# Fitting a minibinder to a DUF6285 protein

The target was a DUF6285 domain-containing protein from Pseudomonadota, possibly a single domain of a longer chain. The binder was a helical miniprotein of 94 residues.

Target sequence: MLDQPRGTDILTAVSWLLRETLMPLLSANAAFQARVAANAIDLVAREISFGETVEREALARLQALLGRDGALEDLEAELSGRIRRGELDLQSPGLADHLWQTTLDKMKIDQPTYASYRRTLEARAGQQQPQKED

Starting design: NRLEKLIAAREIRNYLGFLFVFGDVLSEEEKEEIKENIEEGLKEYFGISLDEFIKIAEKVASGEDGDDDDDIDDDVKELLEFLVEDGILFLGIA

Here is the predicted structure of the unmutated complex.
């Protein structure tokens, strides 16, 4: 059992301290560097927060796509090799979906506010929303 | 500085993946913005242009030259790992 508050709560607090308390007290160059540090801390907090789920879901997609179990790293290597040898392509069942979801997951962790990424997410969500039944 | 280079490496790899996988649904303006971000990071922190990086990636995808692996900068090799690991490079998207 990991303790409370969680490490990601502490990281978020450090990021807030950098942005809200320290940056206003710093020169322009030092404030820019503090913002870079705050952004990096937020990235790490998101990786810690989402990493297990992202990797578990990627593993499940790969197991279904490749028809076997294995460690995530091993299945990723097999996928890459089969694509390289021409055994899989974008018309293979599940490959395009896996690449799409993997790419979106990486952006969720690294750059969740990037405009083109958010527009892409909104387009997918709109396609999946059911109409009201009433 | 070193922190900036680490962040740039993550961003470049993610931008390339996004461009390659979602290129067909991105506008020309969105693609150009992504390419400009990649170019800026490559020039500032890795000392190469996007065109140079793509040529290296195409060589890796084709398998034409195994001897040049020692001539490729270690930092650039690390950037290519994303495209090789996901198999995106071998789909012929680049």
């Amino acid at each position: 059992m990991l303790d409370q508050p969680r490490g990601t709560d502490i990281l978020t607090a450090v990021s807030w301290l950098l942005r809200e308390t320290l940056m206003p007290l710093l020169s322009a160059n030092a404030a820019f560097q503090a913002r870079v540090a705050a952004n990096a801390i937020d990235l790490v907090a998101r990786e810690i927060s989402f990493g297990e789920t992202v990797e578990r879901e990627a593993l499940a997609r790969l197991q279904a796509l490749l028809g076997r179990d294995g460690a995530l790293e091993d299945l990723e290597a097999e996928l890459s090799g089969r694509i390289r040898r021409g055994e899989l392509d974008l018309q293979s069942p599940g490959l395009a979906d896996h690449l799409w979801q993997t790419t979106l997951d990486k952006m969720k962790i690294d750059q969740p506010t990037y405009a083109s990424y958010r527009r892409t997410l909104e387009a997918r969500a709109g396609q999946q929303q059911p109409q009201k039944e009433d | 500085n070193r922190l900036e280079k680490l962040i740039a490496a993550r961003e470049i790899r993610n931008y390339l993946g996004f461009l390659f996988v979602f290129g067909d649904v991105l506008s020309e303006e969105e693609k150009e913005e992504i390419k400009e971000n990649i170019e800026e990071g490559l020039k500032e922190y890795f000392g190469i242009s996007l065109d140079e990086f793509i040529k290296i990636a195409e060589k890796v995808a084709s398998g034409e030259d195994g001897d040049d692996d020692d001539d490729i900068d270690d930092d650039v090799k690390e950037l290519l790992e994303f495209l090789v690991e996901d198999g995106i490079l071998f789909l012929g998207i680049a």

The target's site was mostly helical, combining nonpolar side chains (V36, I83, L99, W100, M107), charged ones (K106, D110, R119, R124) and a loop bearing Q111 and Y114. All structures and binding outcomes here were computed, not measured.

## 1. L3A+Y15H

In the binder's first helix, L3 rested against target V36 and A37, while Y15 hydrogen-bonded to target Q111 and lay against Y114. With L3A+Y15H, the predicted interaction suffered, and the starting design was kept. H15 preserved the tyrosine's contacts, but A3 had no lasting partner. Lost nonpolar contact was a plausible cause, although neither edit was tested alone.

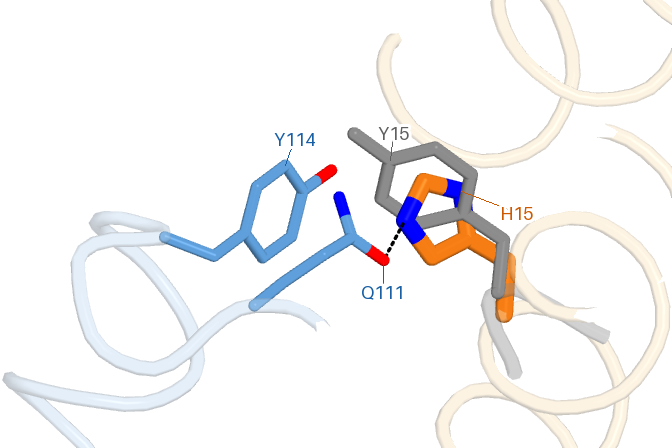
Y15H beside Q111 and Y114, with the old side chain gray, the new one orange and target residues blue. Dashes in these pictures mark polar contacts in a single prediction; the discussion ignores those that don't recur across predictions.

## 2. L91Q

L91, in the binder's fifth helix, touched target I83 and L90. For L91Q, the computed call was no real difference, and the edit was left behind. Glutamine traded target I83 for L99, suggesting that this position could accommodate a polar group.

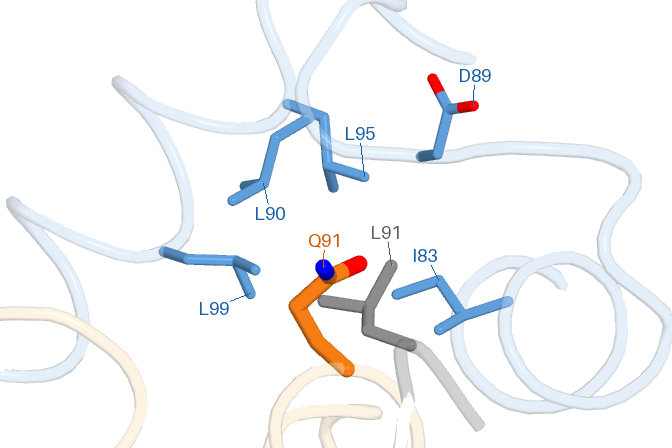
L91Q with target I83, L90 and L99.

## 3. V25A+F82M

Binder V25, in helix 1, touched target W100 and made a backbone hydrogen bond to R119; F82, in helix 4, leaned on target K106. Introducing V25A+F82M left predicted binding about intact, and neither edit was kept. A25 still reached W100, but the R119 bond and position 82's contact disappeared. New contacts from binder L3, E4 and R13 may have compensated.

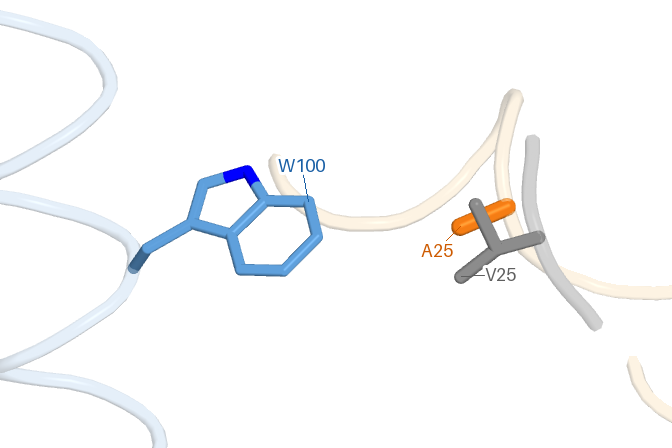
V25A with target W100.

## 4. F82W+L91Y

Larger aromatics replaced binder F82, beside target K106, and L91, beside target I83 and L90. Modelled engagement was comparable to that of the starting design, which remained in place. W82 made no persistent contact, and Y91 met target L90 and L99, as glutamine had. Neither position appeared selective.

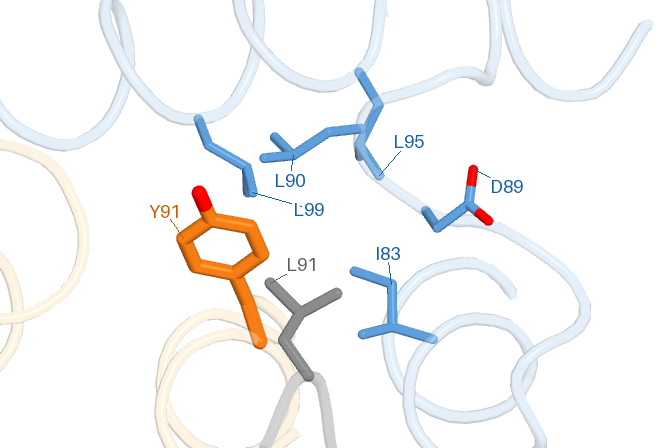
L91Y with target I83, L90 and L99.

## 5. F18M+V25E

In helix 1, binder F18 lay among target T103, S116, Y117 and T120, while V25 met target W100 and R119. F18M+V25E improved predicted binding and became the best design so far.

M18 exchanged target T103 and T120 for M107 and Y114. E25 retained the backbone bond to R119, hydrogen-bonded to W100 and formed a salt bridge with target R124. A flexible methionine may have fitted better than a rigid ring, and an acid suited the arginine-rich surroundings, but their contributions were not separated.

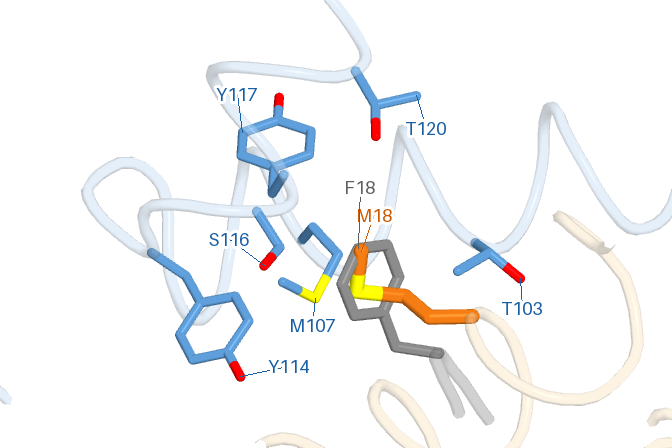
F18M among target T103, M107, Y114, S116, Y117 and T120.

## 6. A61V

The backbone of binder A61, in helix 3, hydrogen-bonded to target R84. Variant A61V showed essentially no change in predicted affinity and was not retained. Valine only grazed R84, so the bond was apparently dispensable.

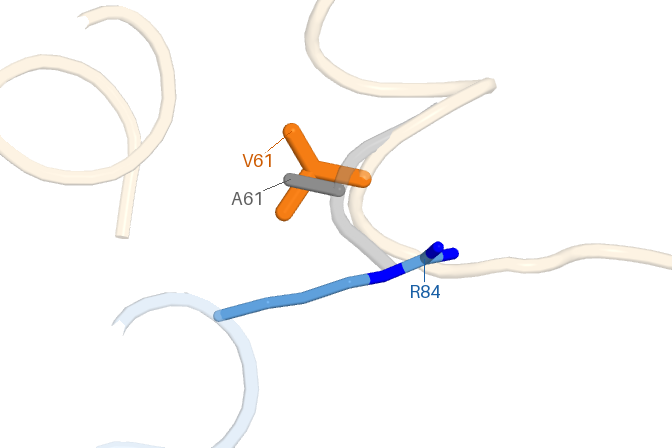
A61V with target R84.

## 7. G17A

Binder G17, in helix 1, made only glancing contact with target T103. The modelled interaction suffered with G17A, so glycine stayed. The new methyl group pressed against T103, while binder E25 lost its hydrogen bond to target W100. Alanine usually stabilizes a helix, but here it may have kept the helix from seating closely.

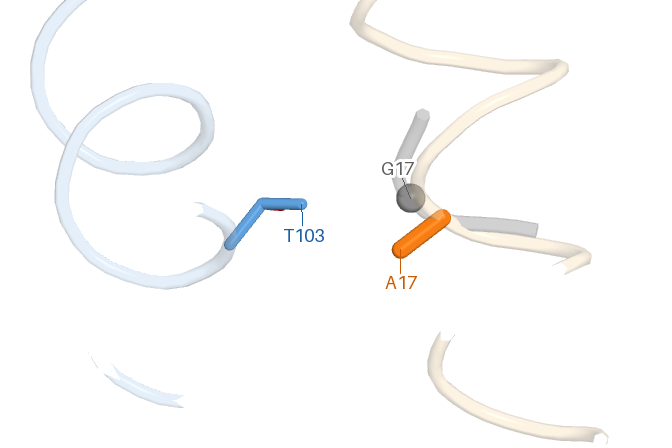
G17A with target T103.

## 8. L3M+Y15R

Binder L3 now covered target V36, A37 and A40, and Y15 still engaged target Q111 and Y114. The computed call for L3M+Y15R was far worse, and both edits were discarded. M3 kept the leucine's partners, whereas R15 lost Q111 and touched only Y114. Binder E25 also lost its hydrogen bonds. This pattern cast suspicion on the arginine without isolating it.

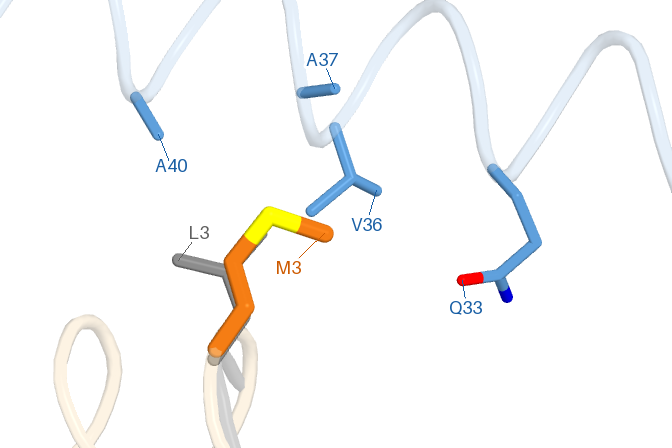
L3M with target Q33, V36, A37 and A40.

## 9. E30K+A94K

Binder E30, in helix 2, touched target S116 and formed a salt bridge with R119; the terminal A94 had no regular partner. Introducing E30K+A94K lowered predicted binding, and the pair was dropped. Neither lysine settled on the target, and binder E25 again lost its hydrogen bonds. Repulsion between K30 and R119 was a likely cause, though K94 could have contributed.

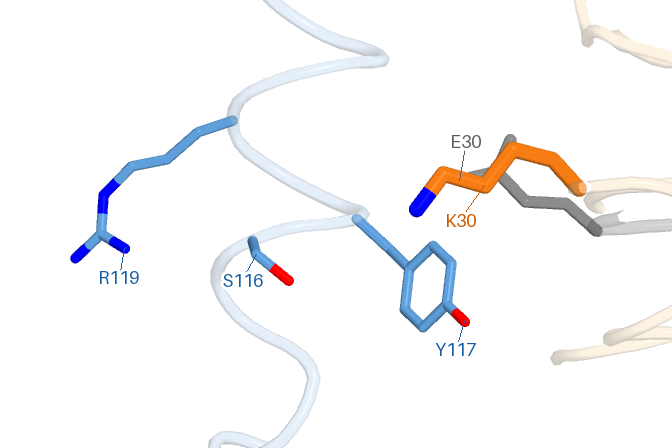
E30K with target S116, Y117 and R119.

## 10. M18V+F90Q

Binder M18 touched target M107, Y114, S116 and Y117, while F90, in helix 5, rested on target I83 and R84. With M18V+F90Q, modelled engagement fell below the best design so far, which was kept. Q90 held the same partners, but V18 touched only target W100 and M107, and binder F22 slipped off target T103, L104 and T120. The short, branched valine may have shifted helix 1, although the glutamine could not be cleared.

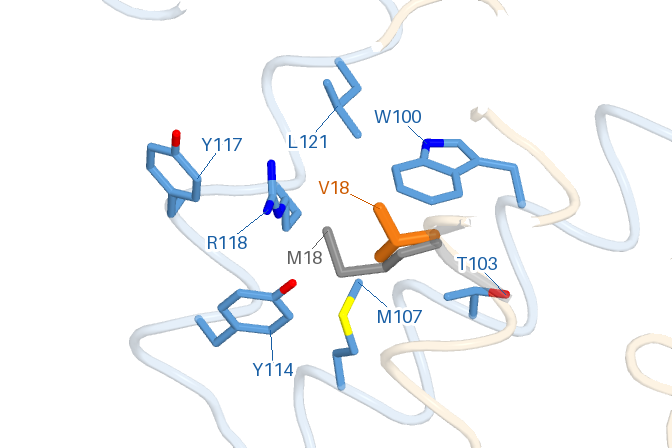
M18V with target W100, M107, Y114 and Y117.

## 11. E4Q

Binder E4, early in helix 1, brushed target F32, Q33 and V36. E4Q did essentially nothing to predicted binding and was set aside. Glutamine made the same faint contacts, suggesting that charge mattered little here.

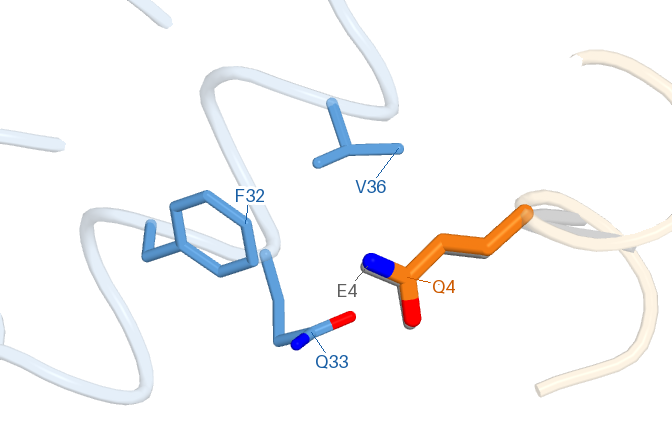
E4Q with target F32, Q33 and V36.

## 12. E30Y+V84A

Binder E30 touched target S116 and paired with R119, while V84, in helix 4, made a backbone hydrogen bond to target S80. Variant E30Y+V84A had about the same computed affinity and was not adopted. A84 kept the bond, which needed no particular side chain. Y30 lay against R119 without a salt bridge, suggesting that the earlier lysine's positive charge mattered more than the missing acid.

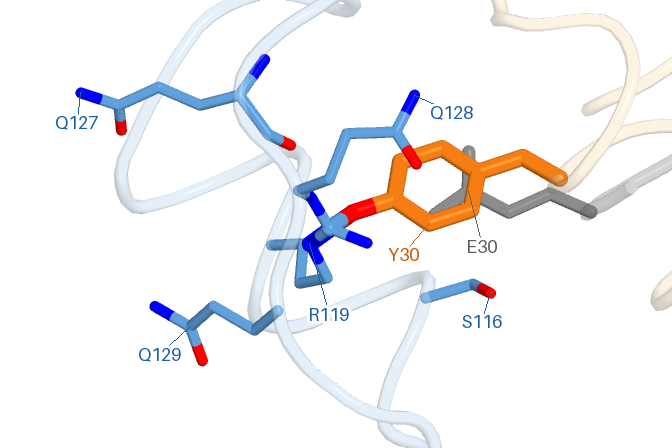
E30Y with target S116 and R119.

## 13. E25D+E39S

Binder E25 bonded to target W100, R119 and R124, whereas E39, in helix 2, had no consistent partner. The predicted interaction was largely unaffected by E25D+E39S, so both glutamates stayed. S39 also found no partner. The shorter D25 touched W100 and kept the backbone bond to R119 but missed R124, so that salt bridge appeared unnecessary.

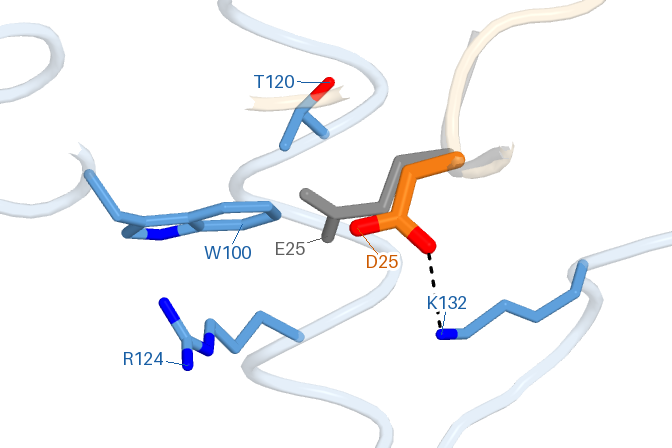
E25D with target W100, T120 and R124.

## 14. L26A

Binder L26, in the loop after helix 1, lightly touched target R119 and T120. For L26A, the modelled call was worse, and leucine stayed. Alanine lost those contacts, and neighboring E25 lost its hydrogen bonds to target W100 and R119. The leucine may have braced the turn that positioned E25.

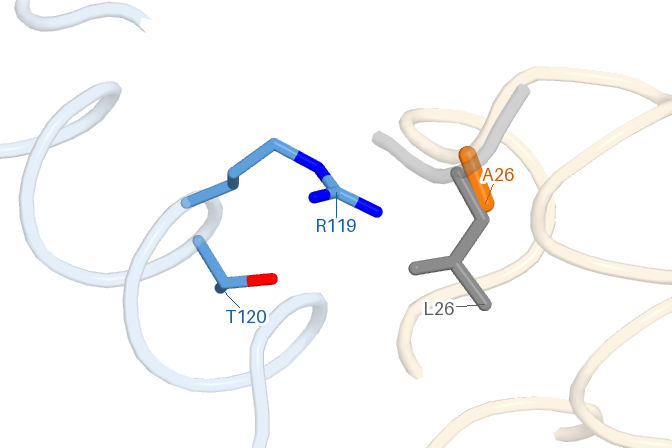
L26A with target R119 and T120.

## 15. A94M

A94, at the binder's C terminus, had no lasting contact with the target. Introducing A94M left expected binding much as it was, and the edit was not kept. Methionine merely skimmed target R84, probably burying too little surface to matter.

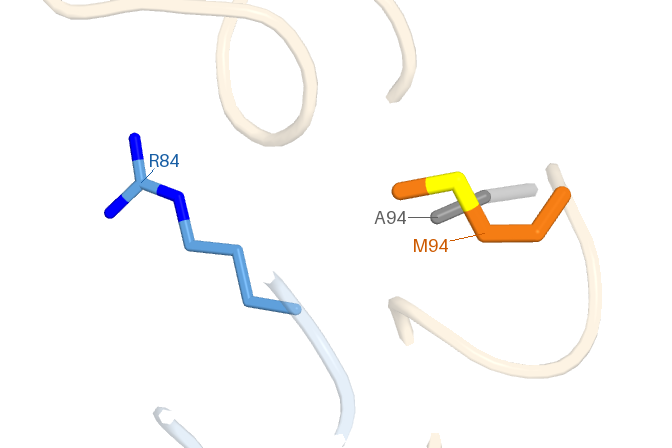
A94M with target R84.

## 16. R10I

Binder R10, in helix 1, formed salt bridges with target E47 and D110 and lay against the latter. R10I improved modelled engagement and was carried into the best design so far.

Isoleucine gave up both bridges but still touched D110. Elsewhere, binder V21 gained a backbone hydrogen bond to target W100, and binder I88 reached target L99, while M18 and E25 lost some contacts. These changes did not clearly explain the gain. Salt bridges can repay little of the cost of stripping water from their charges, so a compact nonpolar residue may have fitted more cheaply.

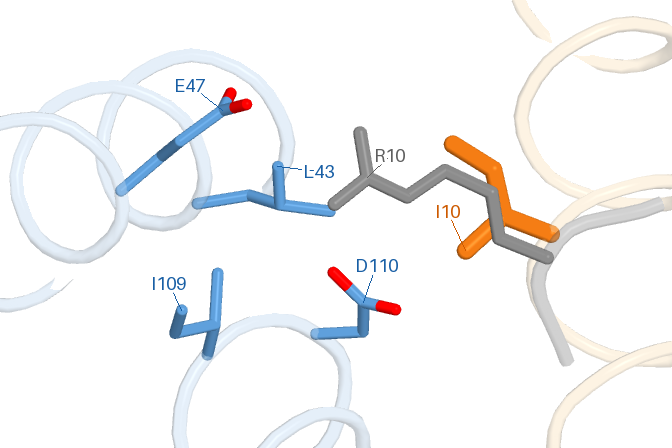
R10I with target L43, E47 and D110.

## 17. N14H

Binder N14, midway along helix 1, touched target M107 and hydrogen-bonded to D110 and Q111. N14H greatly reduced predicted binding and was rejected. Histidine touched target M107 and P112 but made neither hydrogen bond, and binder Y15 lost its hold on Q111. The ring probably could not reproduce the geometry of the small amide.

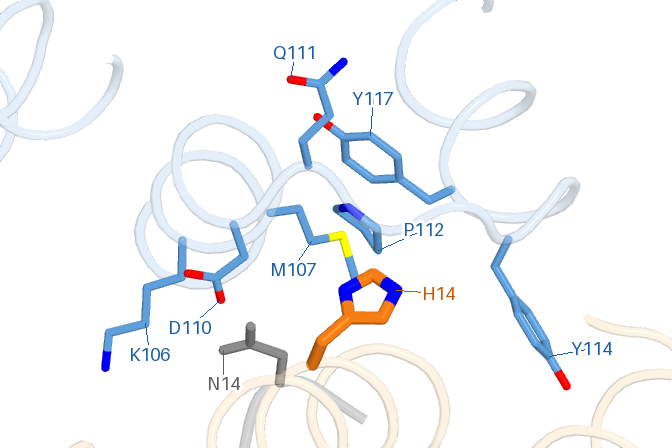
N14H with target M107, D110, Q111 and P112.

## What the target wants from a binder

The best design overall carried R10I+F18M+V25E. It was predicted to bind far better than the start, with a confidently modelled interface.

Final design: NRLEKLIAAIEIRNYLGMLFVFGDELSEEEKEEIKENIEEGLKEYFGISLDEFIKIAEKVASGEDGDDDDDIDDDVKELLEFLVEDGILFLGIA

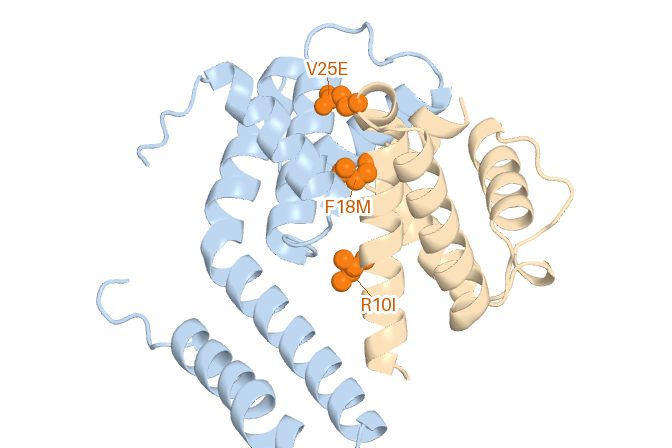
The final complex, with the target pale blue, the binder pale orange and side chains that differ from the start as orange spheres.

The predictions favored an interface carried by the binder's first helix. Its clearest preference was for a small amide at position 14, bonding to target D110 and Q111, with tyrosine at 15 also engaging Q111. Both of the largest predicted losses disrupted that tyrosine's bond.

Around this polar center, the models favored isoleucine over arginine at binder position 10, glycine at 17 facing target T103, and leucine in the turn at 26. Evidence from paired edits supported a sizeable nonpolar residue at 3, a flexible one at 18 and an acid at 25. Binder F22, never edited, covered target W100, T103, L104 and T120.

Binder positions 4, 39, 61, 82, 84, 91 and 94 each tolerated a substitution. The predictions argued against added bulk at 14 or 17 and trimming 26 and, less directly, against positive charge at 15 or 30 and short side chains at 3 or 18.